Biochemist: The target is UPF0098 protein MTH_273 from Methanothermobacter thermautotrophicus: MNLKTHAFNDRGRIPSRYTCDGENISPPLSWDGVPGEAKSLALICDDPDAPSKVWTHWVIFNIPPDSTGLEENVPDAGRLPDGSVQGYNDSGTLGYRGPCPPSGVHRYFFRLYALDTVLDLEPGASKEDVLEAMEGHVLGEAKLIGLYRRG

The starting design is a 65-residue minibinder: MSREEAEAWLSRILAEGRREGLDLEILRRILNKFRNSGDFSKEGEKRLVKDIMREFPSFAKFYLY

The two are predicted to dock like this:
């Protein structure tokens, strides 16, 4: 599996458009190599460099297994037209919340998971709920790292 | 972080706090405590974030992460 974006290179700088210094919208994502037996995908964005804990920026699951990406600016709705479902980020909202690191360069990990099941979770599920529900169901994973510092 | 970086960060926090309609008397007190501490390390940063989170939790979650 491969996860990428045309907006930045792996370990490259996230454009301000996708952060609190810009429009604060989700970046465009594309992927390939999803296992044929996958029943759903899940994607989690988090920052392990945050001040007090790993900070969750995006939780989205039940993504159609035949999809090839997400366009930028995914709406902050709990259920999306394609059947995808969004959870709460650590800012307390549904969907994506962009980087706003207090200082220094932070690493933002986008992880895509191919699952052999559809997750029985409601909108507003936490990252921890998704991690627990997909235990034993992961067929493959991919990672994209974006970097961001304010100023 | 350097003093220059810290002052830039404090200036952004104040501007964002003004835009969000926070009580600027309280916010300035918190920012001045950090500035006057002279501790611009990761530990100092964590204390500033914690102090803002205590008074303005929604603002902190939006602008400091």

Where does it sit?

Structural biologist: On a site made mostly of target loops, including Ala50 to Ser52, Arg97, Cys100 to Ser103 and Arg150, with Trp55 and His57 on strands. All structures and outcomes here are computed predictions, not measurements.

Biochemist: My colleague thinks K42L+K61N binds more poorly than the start. Do you agree?

Structural biologist: Yes, predicted binding is far poorer. In helix 4, binder Lys61 lies against target Trp55 and Ser91, whereas Lys42 in helix 3 only grazes target Ser103. Asparagine may be too short to replace that packing, but the variant has no reliable pose. The start remains the incumbent.

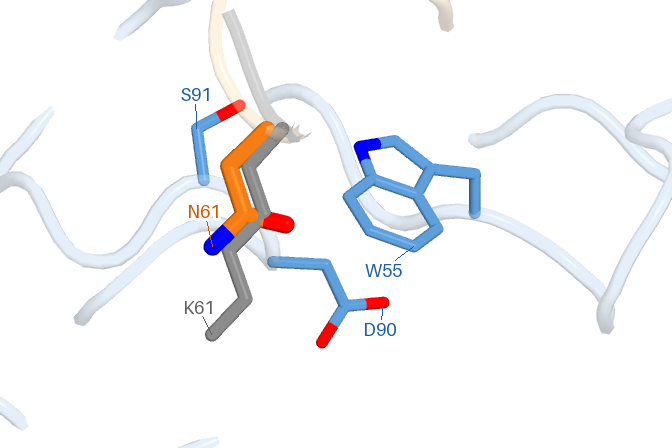
K61N near target Trp55, Asp90 and Ser91, with the old side chain gray, the new one orange and target residues blue. In every panel, a dashed line is a polar contact in that particular model; some don't hold up in repeat predictions, and the text doesn't count them.

Biochemist: Suppose someone swaps in R12K+L64K. Is that an upgrade?

Structural biologist: No, a large predicted downgrade. Binder Arg12 in helix 1 rests against target Arg150, and binder loop residue Leu64 brushes target Pro51, Cys100 and Pro102. A charge may suit that nonpolar patch poorly, though the new contacts are uncertain.

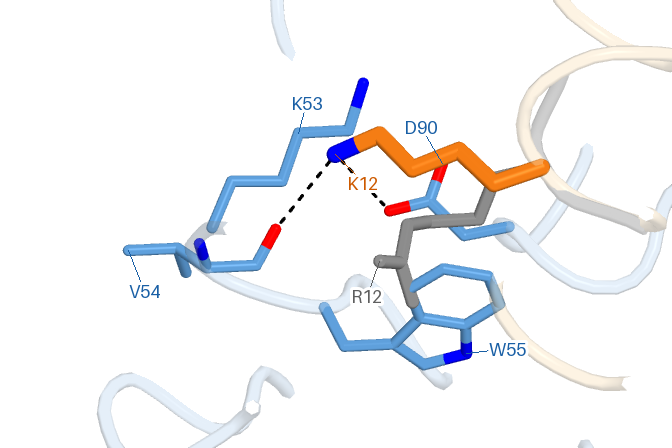
R12K, with the old binder overlaid on the new pose, and target Lys53, Val54, Trp55 and Asp90.

Biochemist: Consider W9Y+F62Y. Does it raise, lower or preserve binding?

Structural biologist: It lowers predicted binding. Binder Trp9 in helix 1 packs against target Pro102 and hydrogen-bonds to its backbone, while Phe62 in helix 4 leans on target Arg97. Both positions stay aromatic, and without a dependable pose the loss is unexplained.

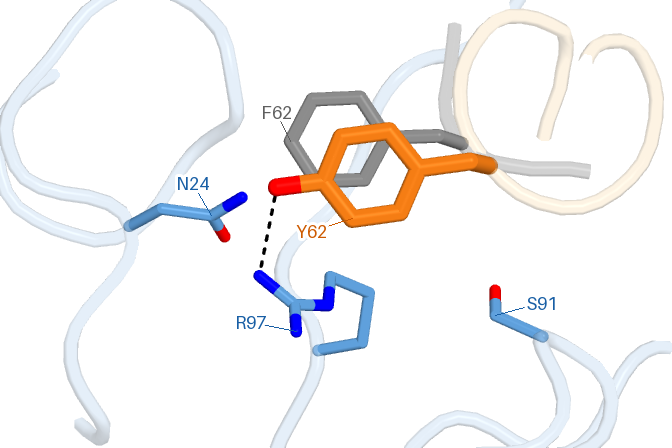
F62Y near target Asn24, Ser91 and Arg97.

Biochemist: How does F62Y+Y65W alter the interaction?

Structural biologist: The modelled interaction is greatly diminished. The binder's terminal Tyr65 nestles against target Ala50, Pro51 and Trp55, hydrogen-bonds to Ser52, and makes backbone hydrogen bonds with His57 and Cys100. Tryptophan may be too bulky there, but its placement is unclear and F62Y could contribute.

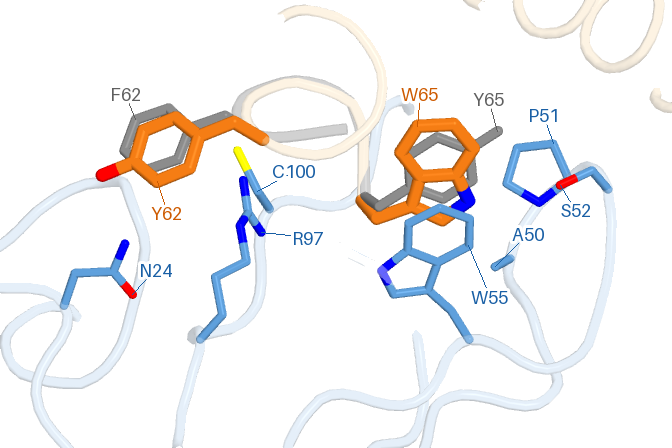
F62Y+Y65W near target Pro51, Ser52, Trp55 and Arg97.

Biochemist: Is W9M+S58E+Y65H weaker than the incumbent, as my colleague suspects?

Structural biologist: Yes, it is predicted to be far weaker. Two of the binder's contacting aromatics change, and Ser58 in helix 4, which has no steady target contact, becomes acidic. No trustworthy pose emerges to show which matters.

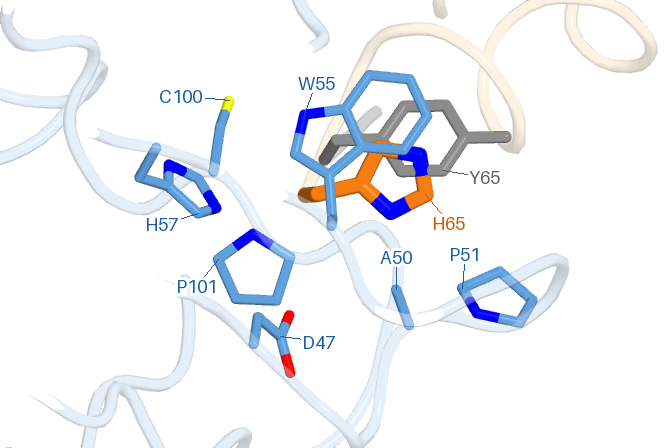
Y65H near target Pro51, Trp55, His57 and Cys100.

Biochemist: Would swapping in K50E+F62R be an upgrade?

Structural biologist: Yes, a predicted upgrade, and it becomes the incumbent. In helix 3, binder Glu50 hydrogen-bonds to target Ser52, where lysine has no steady partner. Binder Arg62 trades phenylalanine's packing for a like charge beside target Arg97. That looks unfavorable, so the new hydrogen bond may drive the gain, though neither mutation appears alone.

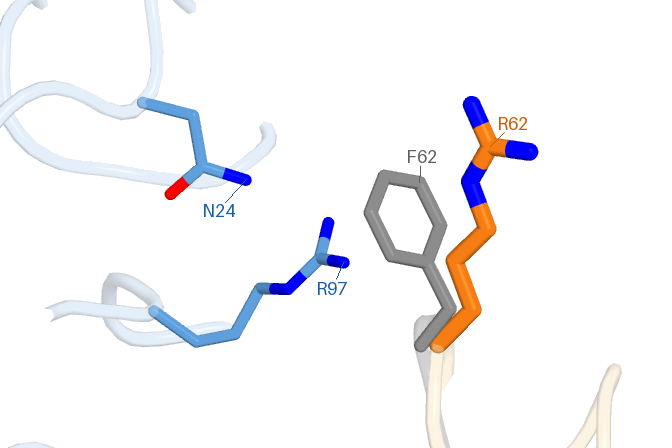
F62R near target Asn24 and Arg97.

Biochemist: Does W9M+Y65H raise, lower or preserve binding on that background?

Structural biologist: It raises predicted binding greatly, and both mutations carry forward. Binder Met9 keeps the packing against target Pro102 without tryptophan's hydrogen bond. Binder His65 leaves target Ala50 and Pro51, lies against Trp55, His57 and Cys100, and adds a backbone hydrogen bond to Tyr108. Binder Glu45 also gains contact with target Pro51.

The smaller side chains may let the binder settle more closely. The same pair fares badly alongside S58E, which suggests that either Glu58 or the absence of K50E+F62R hurts that earlier variant.

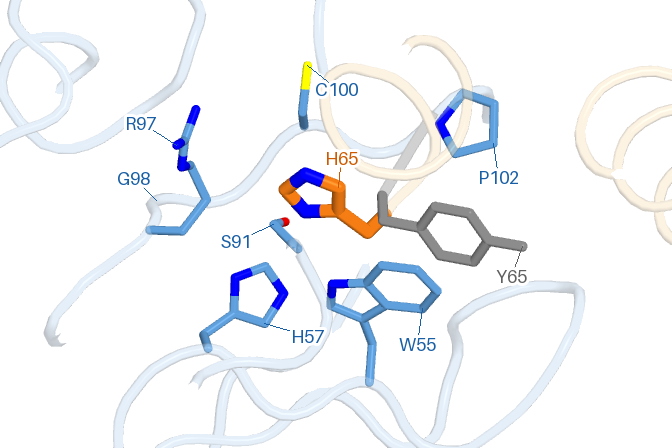
Y65H near target Trp55, His57, Cys100 and Pro102.

Biochemist: State how M53E+R62E+H65Y alters the interaction.

Structural biologist: The computed interaction is enhanced, making this the incumbent. Binder Glu62 forms a salt bridge with target Arg97, and replacing repulsion with attraction plausibly explains the gain. In helix 3, binder Glu53 gives up methionine's packing against target Trp55 and only skims Ser52. The binder's restored Tyr65 meets target Ala50, Pro51 and Ser52 but loses the Tyr108 bond.

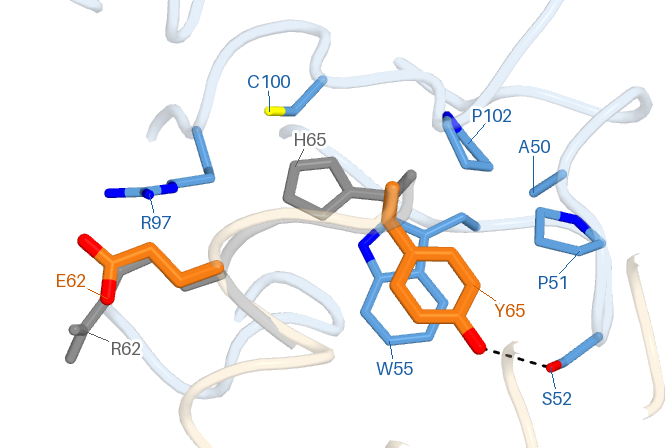
R62E+H65Y near target Pro51, Ser52, Trp55 and Arg97.

Biochemist: My colleague expects Y63F+Y65V to bind more poorly. What is your opinion?

Structural biologist: The prediction agrees. Binder Phe63 in helix 4 presses on target Cys100, which tyrosine only grazes. Binder Val65 keeps the backbone bonds but loses target Ala50, Pro51 and Ser52, probably because it cannot reach that loop.

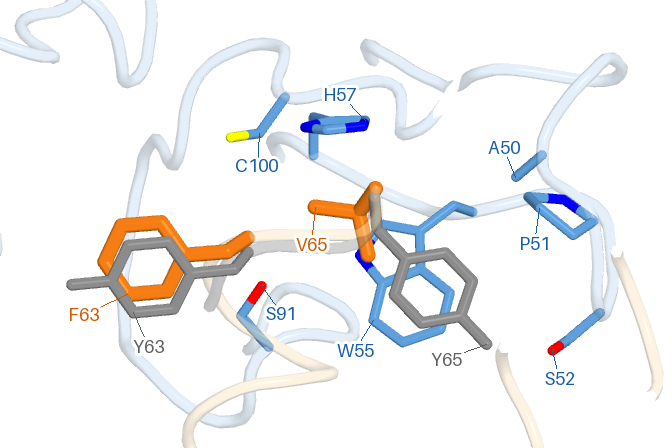
Y63F+Y65V near target Pro51, Trp55, His57 and Cys100.

Biochemist: Suppose R12V+Y63A goes in. Is that an upgrade?

Structural biologist: No, a predicted downgrade. In the incumbent, Arg12 hydrogen-bonds to the backbone of target Pro102 and lies along Arg150. Valine loses the bond and most of that packing, which may outweigh relief from the like charges. Binder position 63 stays marginal to the interface.

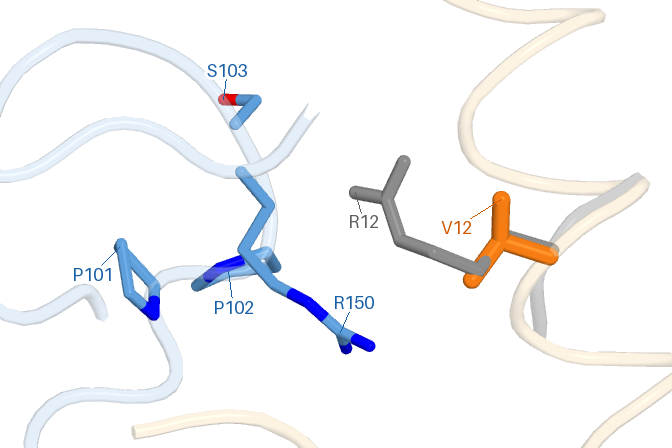
R12V near target Pro101, Pro102, Ser103 and Arg150.

Biochemist: Consider Y63V+Y65L. Does binding rise, fall or hold?

Structural biologist: Predicted binding falls sharply. Binder Leu65 still meets target Pro51 and Trp55 but loses Ala50 and Ser52, perhaps for want of a ring and hydroxyl. Binder Val63 gains a backbone hydrogen bond to target Arg150, while binder Arg12 loses its packing there.

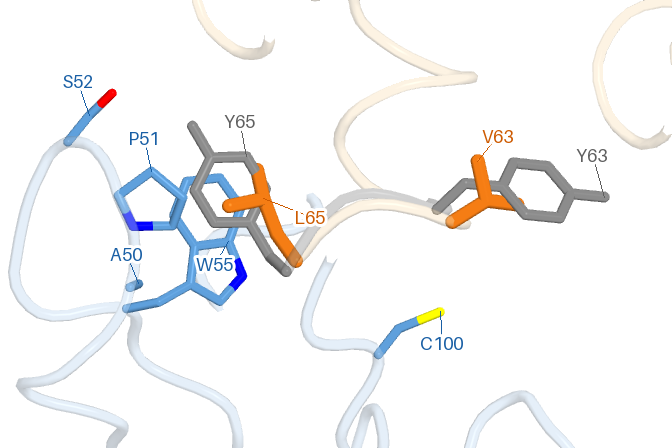
Y63V+Y65L near target Ala50, Pro51, Ser52, Trp55 and Cys100.

Biochemist: What does M9R+V49M+Y65G do to the interaction?

Structural biologist: It greatly diminishes the modelled interaction. The incumbent's Met9 and helix 3 residue Val49 cover target Pro102 and Pro51, respectively. Charge or extra length may fit those prolines badly, and glycine removes the terminal ring, but the pose is too uncertain to tell.

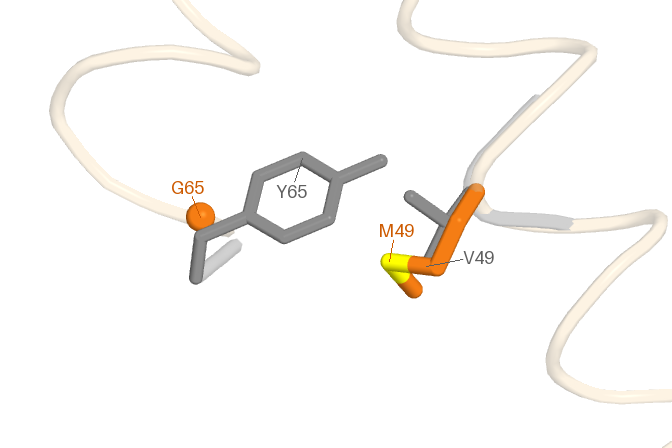
V49M+Y65G, with the old binder overlaid on the new pose and no target residue near enough to draw.

Biochemist: Is my colleague justified in thinking E53F+L64W binds more poorly?

Structural biologist: Yes, far more poorly in the prediction. Binder Glu53 and Leu64 touch the target only lightly, at Ser52 and around Cys100. Large rings might crowd these positions, although no reliable pose supports that.

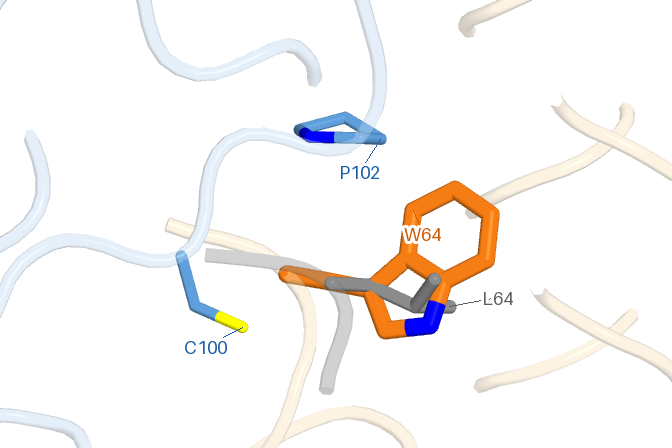
L64W near target Cys100 and Pro102.

Biochemist: Would E16D+E45L be an upgrade?

Structural biologist: No, a computed downgrade. Binder Asp16 in helix 1 keeps the salt bridge with target Arg150. Binder Leu45 in helix 3 exchanges a hydrogen bond to target Ser103 for packing against Pro51, so the polar contact may be worth more.

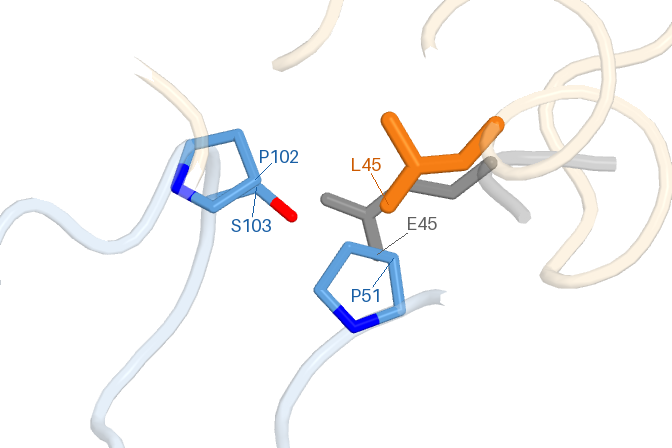
E45L near target Pro51, Pro102 and Ser103.

Biochemist: Take A8E+I26K. Does it raise, lower or preserve binding?

Structural biologist: It roughly preserves predicted binding, and the incumbent stays. Binder positions 8 and 26, in helices 1 and 2, have no steady target contact before or after, which probably explains their tolerance of charge.

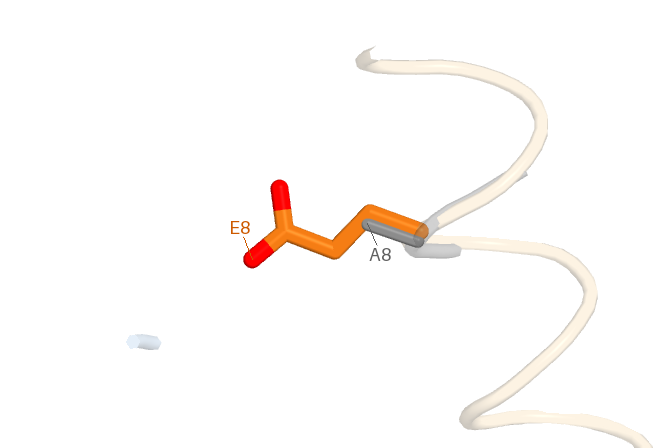
A8E, with no target residue near enough to draw.

Biochemist: How does R12D+Y65N alter the interaction?

Structural biologist: The predicted interaction is greatly diminished. Binder Asp12 could in principle attract target Arg150, yet it makes no steady contact, perhaps being too short. Binder Asn65 keeps target Trp55 and the backbone bonds but loses Ala50, Pro51 and Ser52.

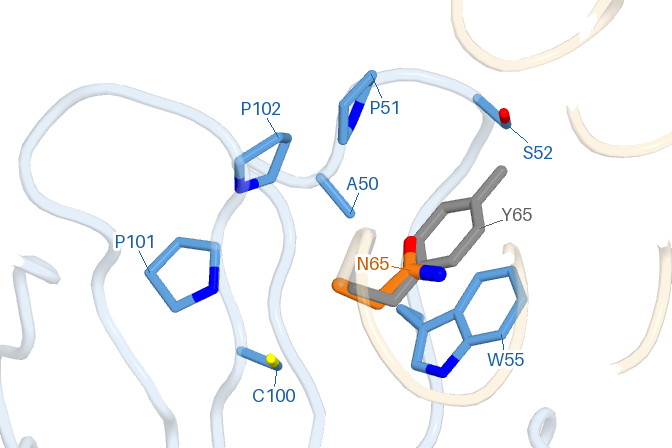
Y65N near target Ala50, Pro51, Ser52, Trp55 and Cys100.

Biochemist: Which design ranks best overall?

Structural biologist: The one carrying W9M+K50E+M53E+F62E, predicted to bind far better than the start and with a confidently modelled interface: MSREEAEAMLSRILAEGRREGLDLEILRRILNKFRNSGDFSKEGEKRLVEDIEREFPSFAKEYLY

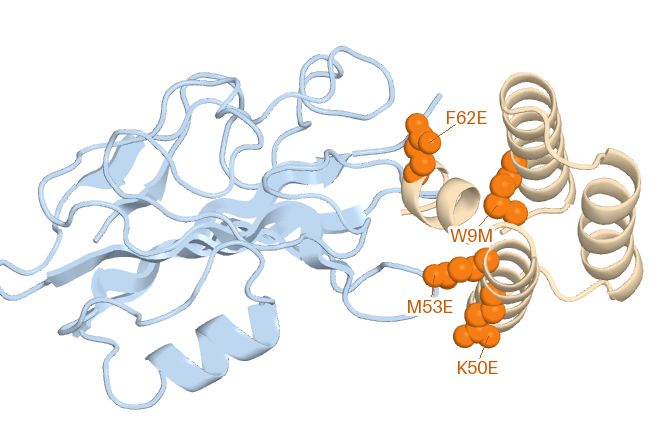
The final complex, with the target pale blue, the binder pale orange and side chains that differ from the start as orange spheres.

Biochemist: What does this target want from a binder?

Structural biologist: The predictions favor acids facing its arginines, with binder Glu62 at target Arg97 and binder Glu16 at target Arg150. They favor moderate nonpolar side chains, binder Met9 and Val49, on target Pro102 and Pro51. They also favor keeping the binder's long polar residues: Arg12 reaching the target's Pro102 backbone, Glu45 its Ser103, and Lys61 its Trp55 and Ser91.

At binder position 65, tyrosine or histidine supplies a ring against target Trp55 while the backbone bonds to His57 and Cys100. Variants with tryptophan or a nonaromatic residue there fare worse, as do those shortening binder Arg12 or putting charge or bulk at binder Leu64. Since every variant combines mutations, each of these preferences remains an inference.